Researcher: The target is the endospore appendages core domain-containing protein from Halobacillus yeomjeoni: MSSCSANGSSDICGNFRLPCNSGLIDIFNIVGNKKKATGSITIFFDTGCSDHLQIVIEDSKNCQLVFTVNEGSTRTLVVDDFVKIQLSCPHCSNLKPCVGKYCLDYKLKAIKKEYYY

The starting antibody Fv, numbered sequentially along each chain, is: VH: DVQLQESGPSLVKPSQTLSLTCSVTGDSMKNGYVSWIRKFPGNRLEYMGYVDQSGRAKYNPSLKSRISITRDTSKNQYYLDLNSVTTEDTATYYCANFFLVYWGQGTLVTVSA VL: DIVLTQSPATLSVTPGNSVSLSCRASQSIDSLLHWYQQKSHESPRLLIKYASTLDSGIPSRFRGRGRGTRFRLSINSVETEDFGMYFCQQSGKFPLTFGGGTKLEIK

This is the structural model for those sequences.
Amino acid sequence: MSSCSANGSSDICGNFRLPCNSGLIDIFNIVGNKKKATGSITIFFDTGCSDHLQIVIEDSKNCQLVFTVNEGSTRTLVVDDFVKIQLSCPHCSNLKPCVGKYCLDYKLKAIKKEYYY
Amino acid sequence: DVQLQESGPSLVKPSQTLSLTCSVTGDSMKNGYVSWIRKFPGNRLEYMGYVDQSGRAKYNPSLKSRISITRDTSKNQYYLDLNSVTTEDTATYYCANFFLVYWGQGTLVTVSA
Amino acid sequence: DIVLTQSPATLSVTPGNSVSLSCRASQSIDSLLHWYQQKSHESPRLLIKYASTLDSGIPSRFRGRGRGTRFRLSINSVETEDFGMYFCQQSGKFPLTFGGGTKLEIK
């Protein structure tokens, strides 16, 4: 998929295949503590052992929010502050891996530090 | 077939460290995550935190200065340490998997002088 | 932290009748609410996951509904083994939190 973005925008896509009953598997991670991302996170959950794929989004303040995507569905989240995105294939009755695709369209921004001493 | 079992002392004195072990058996626990949850008198449940397959932990902020959750993969054991306990830490302590589907039987820990 | 408020605190019912339990979240948690049963001297047992999906082996008389901030657990034709505590639990935001519970007891 081509991107028409310019000047600091990034467009990253990938596939995922998670074991059933997975823990948290990184699909996006900003290394370090000086930058954060803002943009859209699109997850397509094709098939898996669970009806629900979990998306875990961590912001620059280490707050984790969790969202789900139903099997066969696509979900797009517009997020103002994220530094890590993880996927999880929850426990279920069979061993079919959770598979699908993701796309991120984001910009990096500096984390504004506030000094209160 | 997954089984979790808590073990440790049932009585701890104030200001000491509460230390519990979770022993895990069964093949379906291969992701390596273990959570700790406690139930206070009066039926209030509190999620304490988890440790992941790499040994990294994430803690309830209410406990972060006092809590340590660790693992020993060679023994398939997971540990909870809670420092500087008070009588308010008296509770039944459970270990569970990441998704809170499989729970241990629980162990009552009383903090009393 | 997300506060889960369960009501009523106690619910008395004659076996064979139906009941409904409520759980309200202090902010939206999408469908990331789960229901547990806990009987005396037992560990919590998962009943309903993701608001409305029965866990494996759970009788169909249990039903979950809700999305966002308001959730309900219904039990059709309560049986004697259903008496005990019921907790809702959210996984939408860390740390995970539980409701204060509803005690289901015989009338």
């Amino acid at each position: 998929m081509s991107s028409c973005s310019a000047n600091g925008s990034s467009d990253i896509c990938g596939n995922f295949r998670l074991p059933c009953n997975s823990g948290l598997i990184d699909i996006f991670n900003i290394v370090g503590n000086k930058k954060k991302a803002t943009g859209s996170i699109t997850i397509f959950f094709d098939t898996g052992c669970s009806d629900h794929l979990q998306i875990v989004i961590e912001d620059s303040k280490n707050c984790q929010l969790v969202f789900t995507v139903n099997e066969g569905s696509t979900r797009t989240l517009v997020v103002d502050d994220f530094v890590k995105i993880q996927l999880s294939c929850p426990h279920c009755s069979n061993l079919k891996p959770c598979v699908g695709k993701y796309c991120l369209d984001y910009k990096l921004k500096a984390i504004k530090k506030e000094y209160y001493y | 077939d997954v089984q979790l079992q808590e073990s440790g002392p049932s009585l701890v004195k104030p200001s000491q460290t509460l230390s519990l072990t979770c022993s895990v058996t069964g093949d379906s626990m291969k992701n390596g995550y273990v959570s700790w949850i406690r139930k206070f008198p009066g039926n209030r449940l509190e999620y304490m935190g988890y440790v992941d397959q790499s040994g990294r932990a994430k803690y309830n902020p209410s406990l972060k200065s006092r809590i340590s959750i660790t693992r020993d993969t060679s023994k398939n054991q997971y540990y909870l340490d809670l420092n500087s306990v008070t009588t308010e830490d008296t509770a039944t302590y459970y270990c569970a998997n990441f998704f809170l589907v499989y729970w241990g039987q629980g162990t009552l820990v009383t903090v009393s002088a | 932290d997300i506060v889960l408020t369960q009501s009523p605190a106690t619910l008395s019912v004659t076996p064979g009748n139906s009941v409904s339990l409520s759980c309200r979240a202090s902010q939206s948690i999408d469908s990331l609410l789960h229901w547990y049963q806990q009987k005396s001297h037992e560990s919590p047992r998962l009943l309903i996951k993701y608001a409305s999906t029965l866990d494996s082996g759970i009788p169909s008389r249990f039903r979950g509904r809700g999305r966002g901030t308001r959730f309900r657990l219904s039990i059709n034709s309560v049986e004697t083994e259903d008496f005990g505590m019921y907790f809702c639990q959210q996984s939408g935001k860390f740390p995970l939190t539980f409701g204060g519970g509803t005690k289901l007891e015989i009338k």

Modeller: Every structure and outcome here is a computed prediction, and none is a laboratory measurement.

Researcher: What happens with light L96F?

Modeller: It ranks lower than the starting design, which remains the baseline. The leucine in CDR-L3 has no steady contact, and phenylalanine only grazes target V66. Contacts shift elsewhere, with heavy F99 leaving target N21 and S22, so the added bulk may disturb its neighbours.

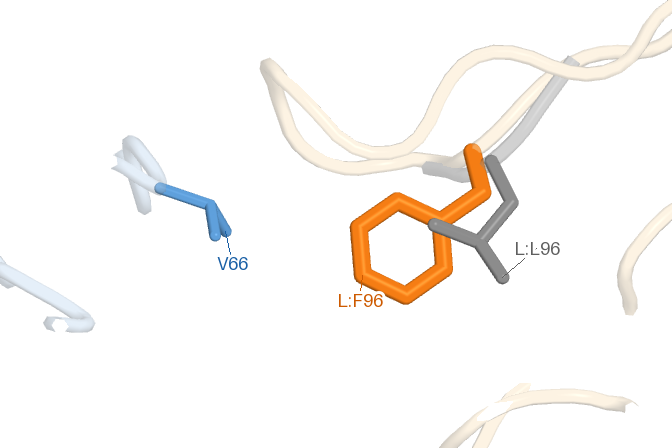
Light L96F near target V66, with the old side chain gray, the new one orange and target residues blue. Throughout, dashed lines are the polar contacts of just the one model drawn; some don't hold up in repeat predictions, and the text doesn't count them.

Researcher: And heavy F99Y?

Modeller: This mutant outperforms the baseline in silico and replaces it. In CDR-H3, phenylalanine rests against target N21, S22 and P90. Tyrosine keeps N21 and P90 and adds hydrogen bonds to target S88 and the backbone of G23 and C89. Its hydroxyl probably suits a site that offers polar partners beside a surface for the ring.

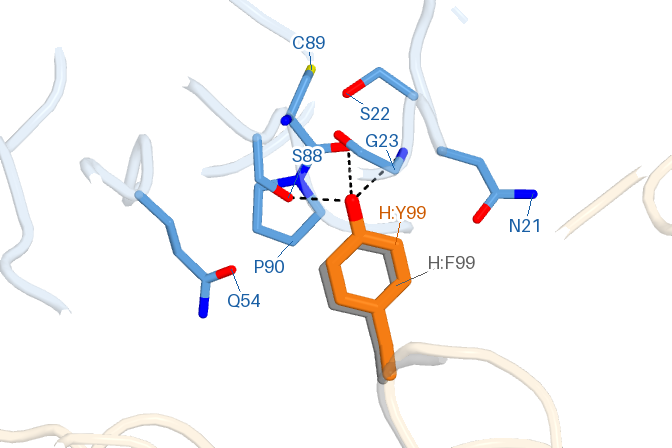
Heavy F99Y with target N21, S22, G23, S88, C89 and P90.

Researcher: How does heavy Y33D fare?

Modeller: Predicted binding is weaker. Like the tyrosine in CDR-H1, aspartate lies against target G23 and hydrogen-bonds to the L24 backbone, so the local contacts don't explain the drop. Farther off, light D30 loses its salt bridge to target R75, which may contribute.

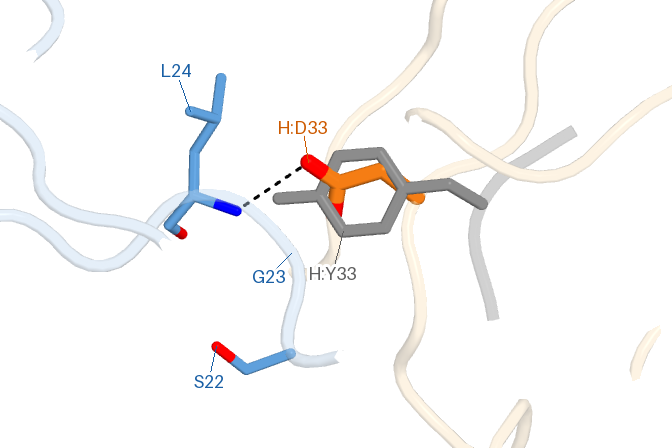
Heavy Y33D with target S22, G23 and L24.

Researcher: What about light K93W?

Modeller: It ranks far lower, and the complex can no longer be placed reliably. The CDR-L3 lysine lies against target L65. A rigid indole may not fit where a slender, flexible chain does, though there is no dependable structure to check.

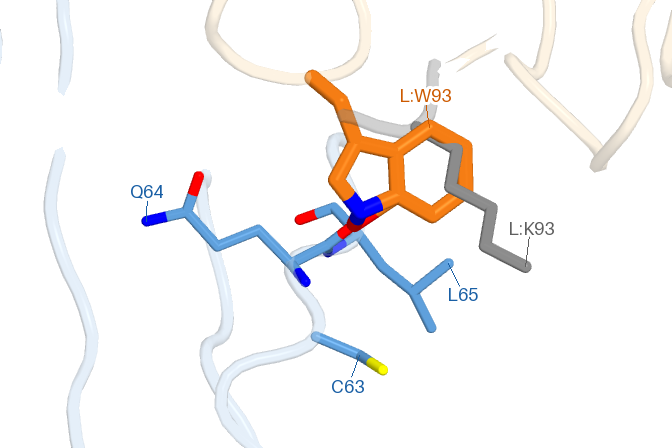
Light K93W with target C63, Q64 and L65.

Researcher: What does heavy Y33W do?

Modeller: It underperforms by a wide margin in silico. Tryptophan contacts target G23 and L24, but its hydrogen bond goes to the backbone of S22 instead of L24. Heavy Y99 also loses its bonds to target S88 and C89, suggesting that the larger ring unsettles the neighbouring CDR-H3.

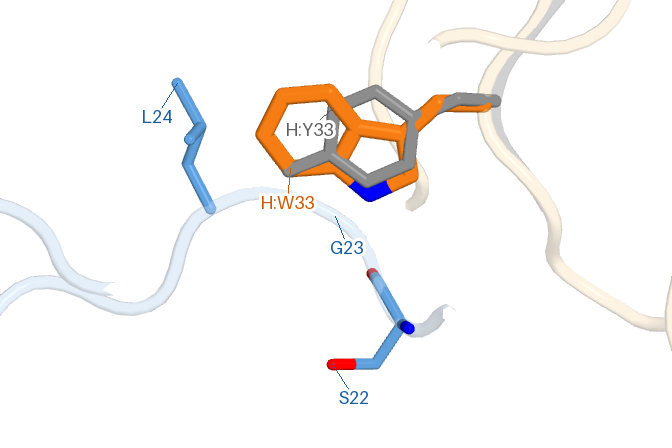
Heavy Y33W beside target S22, G23 and L24.

Researcher: And heavy Y33I?

Modeller: That ranks lower than the baseline. Isoleucine sits against target G23 and L24, but its side chain cannot hydrogen-bond, and the bond to L24 disappears. Heavy F98 and Y99 also lose their hold on target G23, so hydrophobic contact alone seems insufficient here.

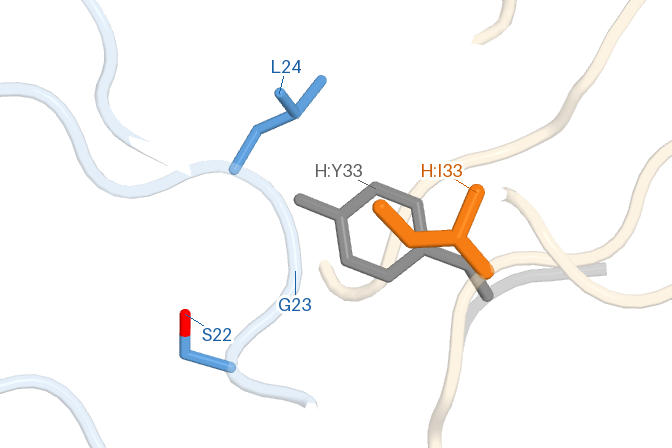
Heavy Y33I and target S22, G23 and L24.

Researcher: How about heavy Y33S?

Modeller: Its predicted binding is weaker too. Serine only brushes target L24, giving up tyrosine's hydrogen bond and its contact with G23. Heavy Y50 now leans on target L24, but apparently cannot make up for the missing ring.

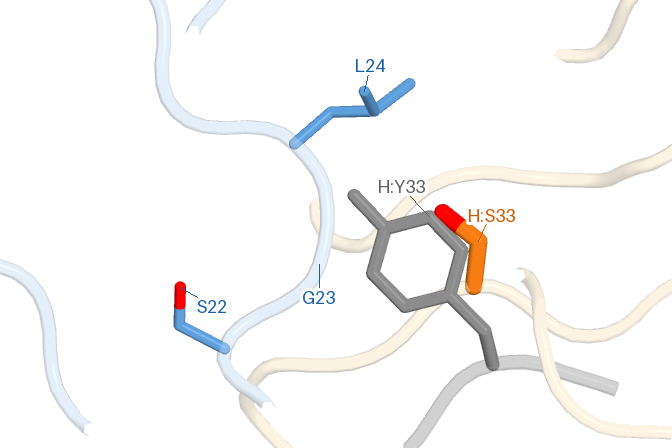
Heavy Y33S near target S22, G23 and L24.

Researcher: What comes of light Y50N?

Modeller: The mutant ranks much lower, with no trustworthy binding arrangement. This CDR-L2 tyrosine lies against target H52 and T68 and hydrogen-bonds to Q54. Asparagine is also polar, but presumably lacks the reach and flat surface to do both jobs.

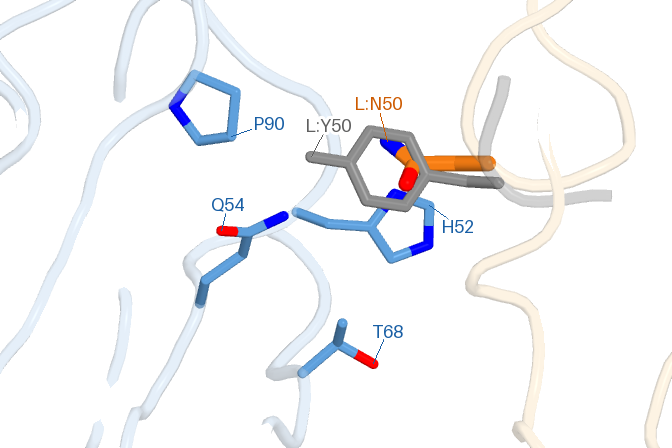
Light Y50N with target H52, Q54, T68 and P90.

Researcher: And light T53A?

Modeller: It ranks about level, and the baseline stays. Threonine in CDR-L2 only skims target H52, and alanine makes no lasting contact. There seems to be little to lose at this edge of the interface.

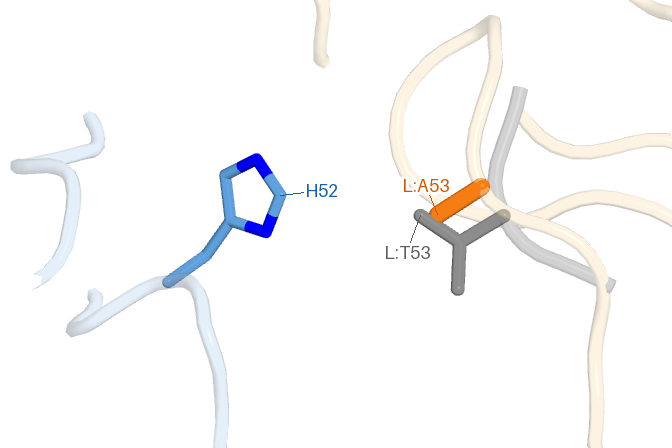
Light T53A near target H52.

Researcher: Where does heavy Y33T land?

Modeller: It underperforms in silico. Threonine keeps a hydrogen bond to the target L24 backbone but loses contact with G23, as do heavy F98 and Y99. With smaller residues and tryptophan all falling short, tyrosine's particular size and shape seem to matter beyond that bond.

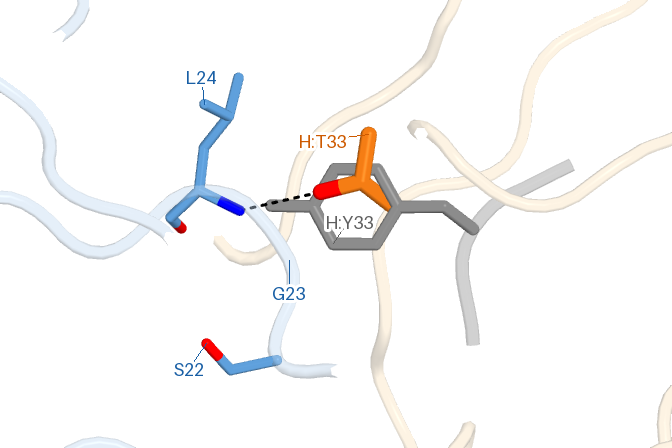
Heavy Y33T with target S22, G23 and L24.

Researcher: What about heavy Y50H?

Modeller: Predicted binding is far weaker, and no reliable pose emerges. This CDR-H2 tyrosine makes only glancing contact with target L24 and Q64, which doesn't explain so large an effect. It may support the surrounding loops in a way the smaller, more polar histidine cannot.

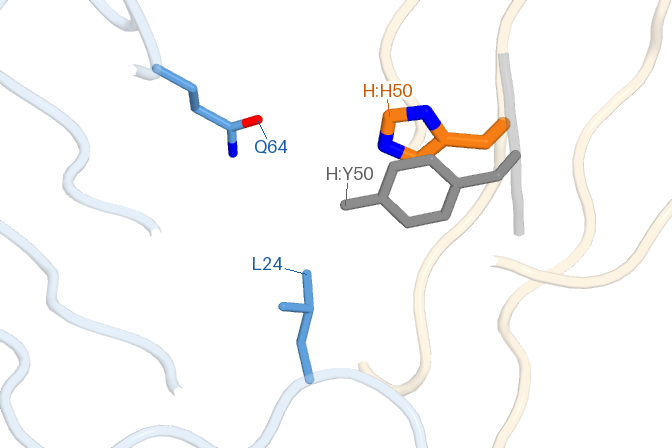
Heavy Y50H with target L24 and Q64.

Researcher: How does light F94Y compare?

Modeller: Predicted binding is essentially unchanged, so the change isn't kept. Both residues link CDR-L3 to target Q64 through a backbone-to-backbone hydrogen bond, which needs no particular side chain. Tyrosine adds contact with target Q64 and V66, without evident benefit.

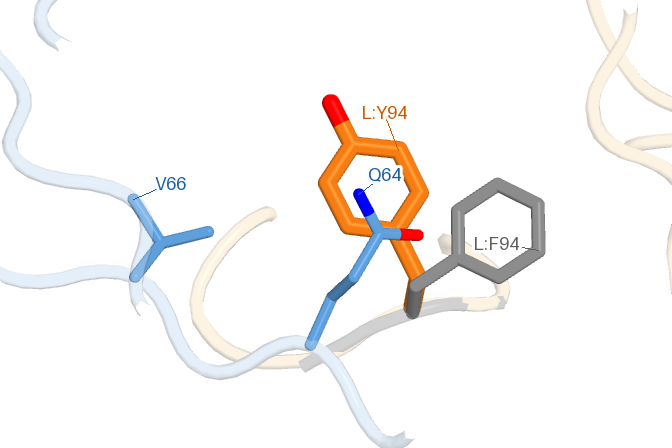
Light F94Y with target Q64 and V66.

Researcher: And heavy F98W?

Modeller: It ranks far below the baseline. Phenylalanine in CDR-H3 nestles against target G23 and L24, whereas tryptophan leaves them and only grazes target Q54 and Q64. The larger ring probably doesn't fit that spot.

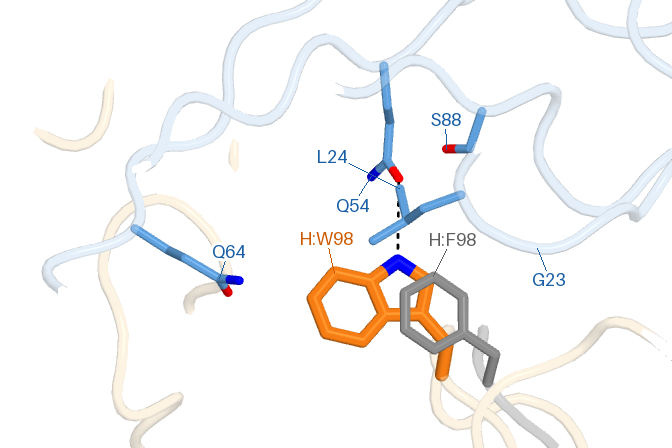
Heavy F98W with target G23, L24, Q54, Q64 and S88.

Researcher: What happens with light D30E?

Modeller: It ranks higher and becomes the baseline, carrying heavy F99Y with it. Both acids form a salt bridge from CDR-L1 to target R75, so no new contact accounts for the gain. Glutamate's extra methylene may let the charges meet with less strain.

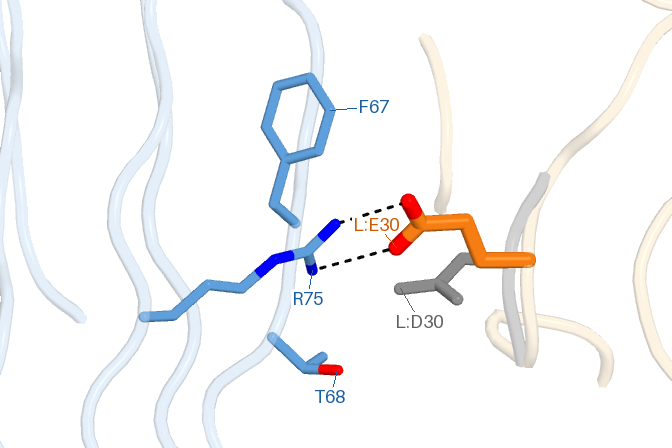
Light D30E with target F67, T68 and R75.

Researcher: What does heavy F98L do?

Modeller: This mutant underperforms the baseline in silico. Leucine keeps contact with target L24 but not G23, while heavy N31 and Y99 lose contacts with target N21. Given the tryptophan result, phenylalanine looks well matched to the space, its flat face covering a glycine that leucine misses.

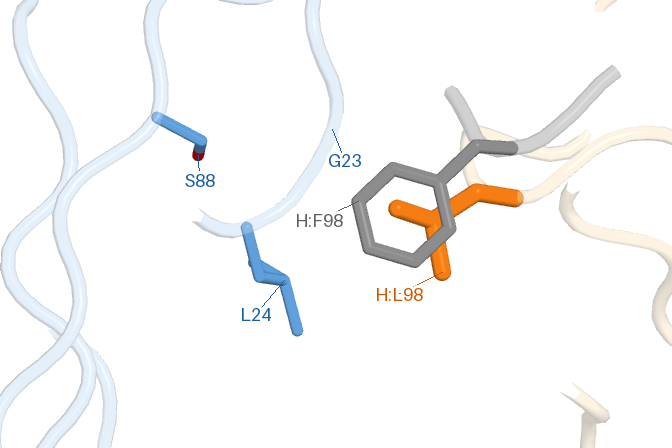
Heavy F98L with target G23, L24 and S88.

Researcher: How about light S31D?

Modeller: Predicted binding is much weaker, and the model finds no convincing pose. The CDR-L1 serine has no steady target contact, so lost contacts offer no explanation. A second negative charge beside light E30 might disturb the loop, but that is conjecture.

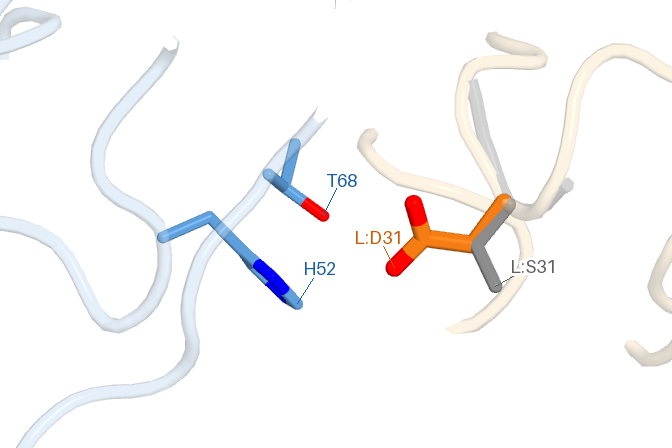
Light S31D laid onto the earlier design's pose, with target H52 and T68.

Researcher: And light E30R?

Modeller: It underperforms heavily in silico. Reversing the charge removes the salt bridge to target R75. Arginine instead hydrogen-bonds to the target V66 backbone and lies against F67, while heavy N31 loses target N21. This position appears to need an acid opposite R75.

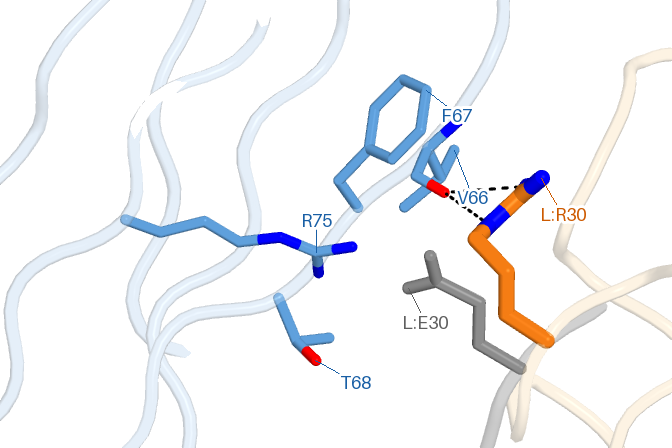
Light E30R with target V66, F67, T68 and R75.

Researcher: What comes of heavy Y50G?

Modeller: It ranks much lower. Glycine gives up tyrosine's faint contact with target L24, heavy N31 parts from target N21, and heavy R56 comes close to the like-charged target K84. As with histidine, the large penalty suggests that tyrosine helps shape the binding site.

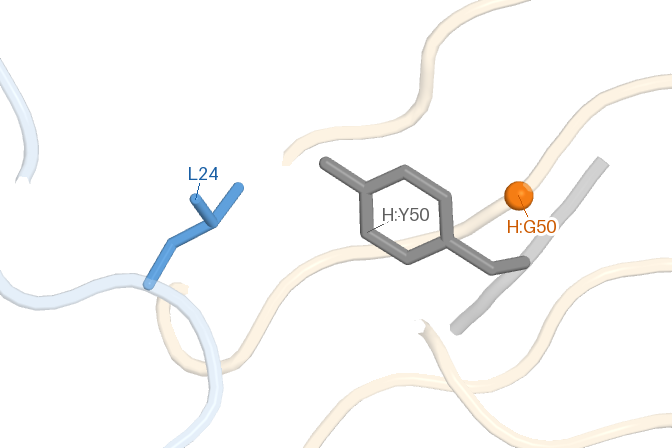
Heavy Y50G near target L24.

Researcher: Which design is best overall?

Modeller: The one with heavy F99Y + light D30E, which ranks far higher than the start and has a confidently predicted interface: VH: DVQLQESGPSLVKPSQTLSLTCSVTGDSMKNGYVSWIRKFPGNRLEYMGYVDQSGRAKYNPSLKSRISITRDTSKNQYYLDLNSVTTEDTATYYCANFYLVYWGQGTLVTVSA VL: DIVLTQSPATLSVTPGNSVSLSCRASQSIESLLHWYQQKSHESPRLLIKYASTLDSGIPSRFRGRGRGTRFRLSINSVETEDFGMYFCQQSGKFPLTFGGGTKLEIK

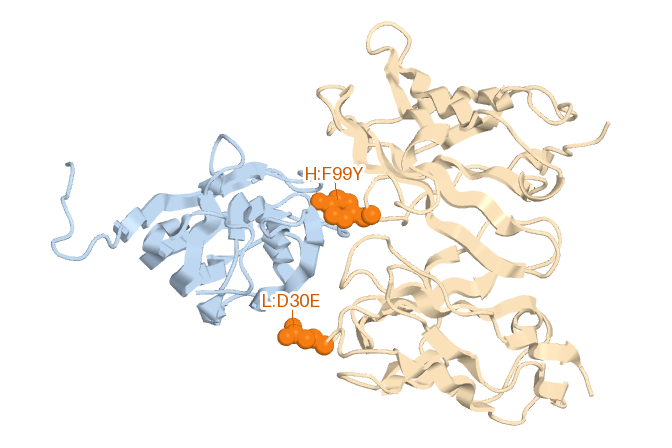
The final complex, target pale blue and binder pale orange, with side chains that differ from the start as orange spheres.

Researcher: So what does this target want from a binder?

Modeller: The predictions favor closely fitted aromatic residues around the target loop from N21 to L24. That means tyrosine at heavy 33, phenylalanine at heavy 98 and tyrosine at heavy 99, which also hydrogen-bonds to target S88 and C89. Heavy N31 holds target N21 and heavy Y102 meets target H91, though neither is varied here.

On the light chain, they favor tyrosine at 50 against target H52, Q54 and T68, and an acid at 30, preferably glutamate, facing target R75. Light G92 and F94 pair backbone to backbone with target V66 and Q64, while light K93 lies against target L65. Light 53 tolerates alanine, and light 94 tyrosine.

The changes to avoid are tryptophan at heavy 33, heavy 98 or light 93, smaller replacements for the key aromatics, arginine at light 30, aspartate at light 31 and phenylalanine at light 96. The predictions also favor keeping heavy Y50, since a residue with little target contact can still matter greatly.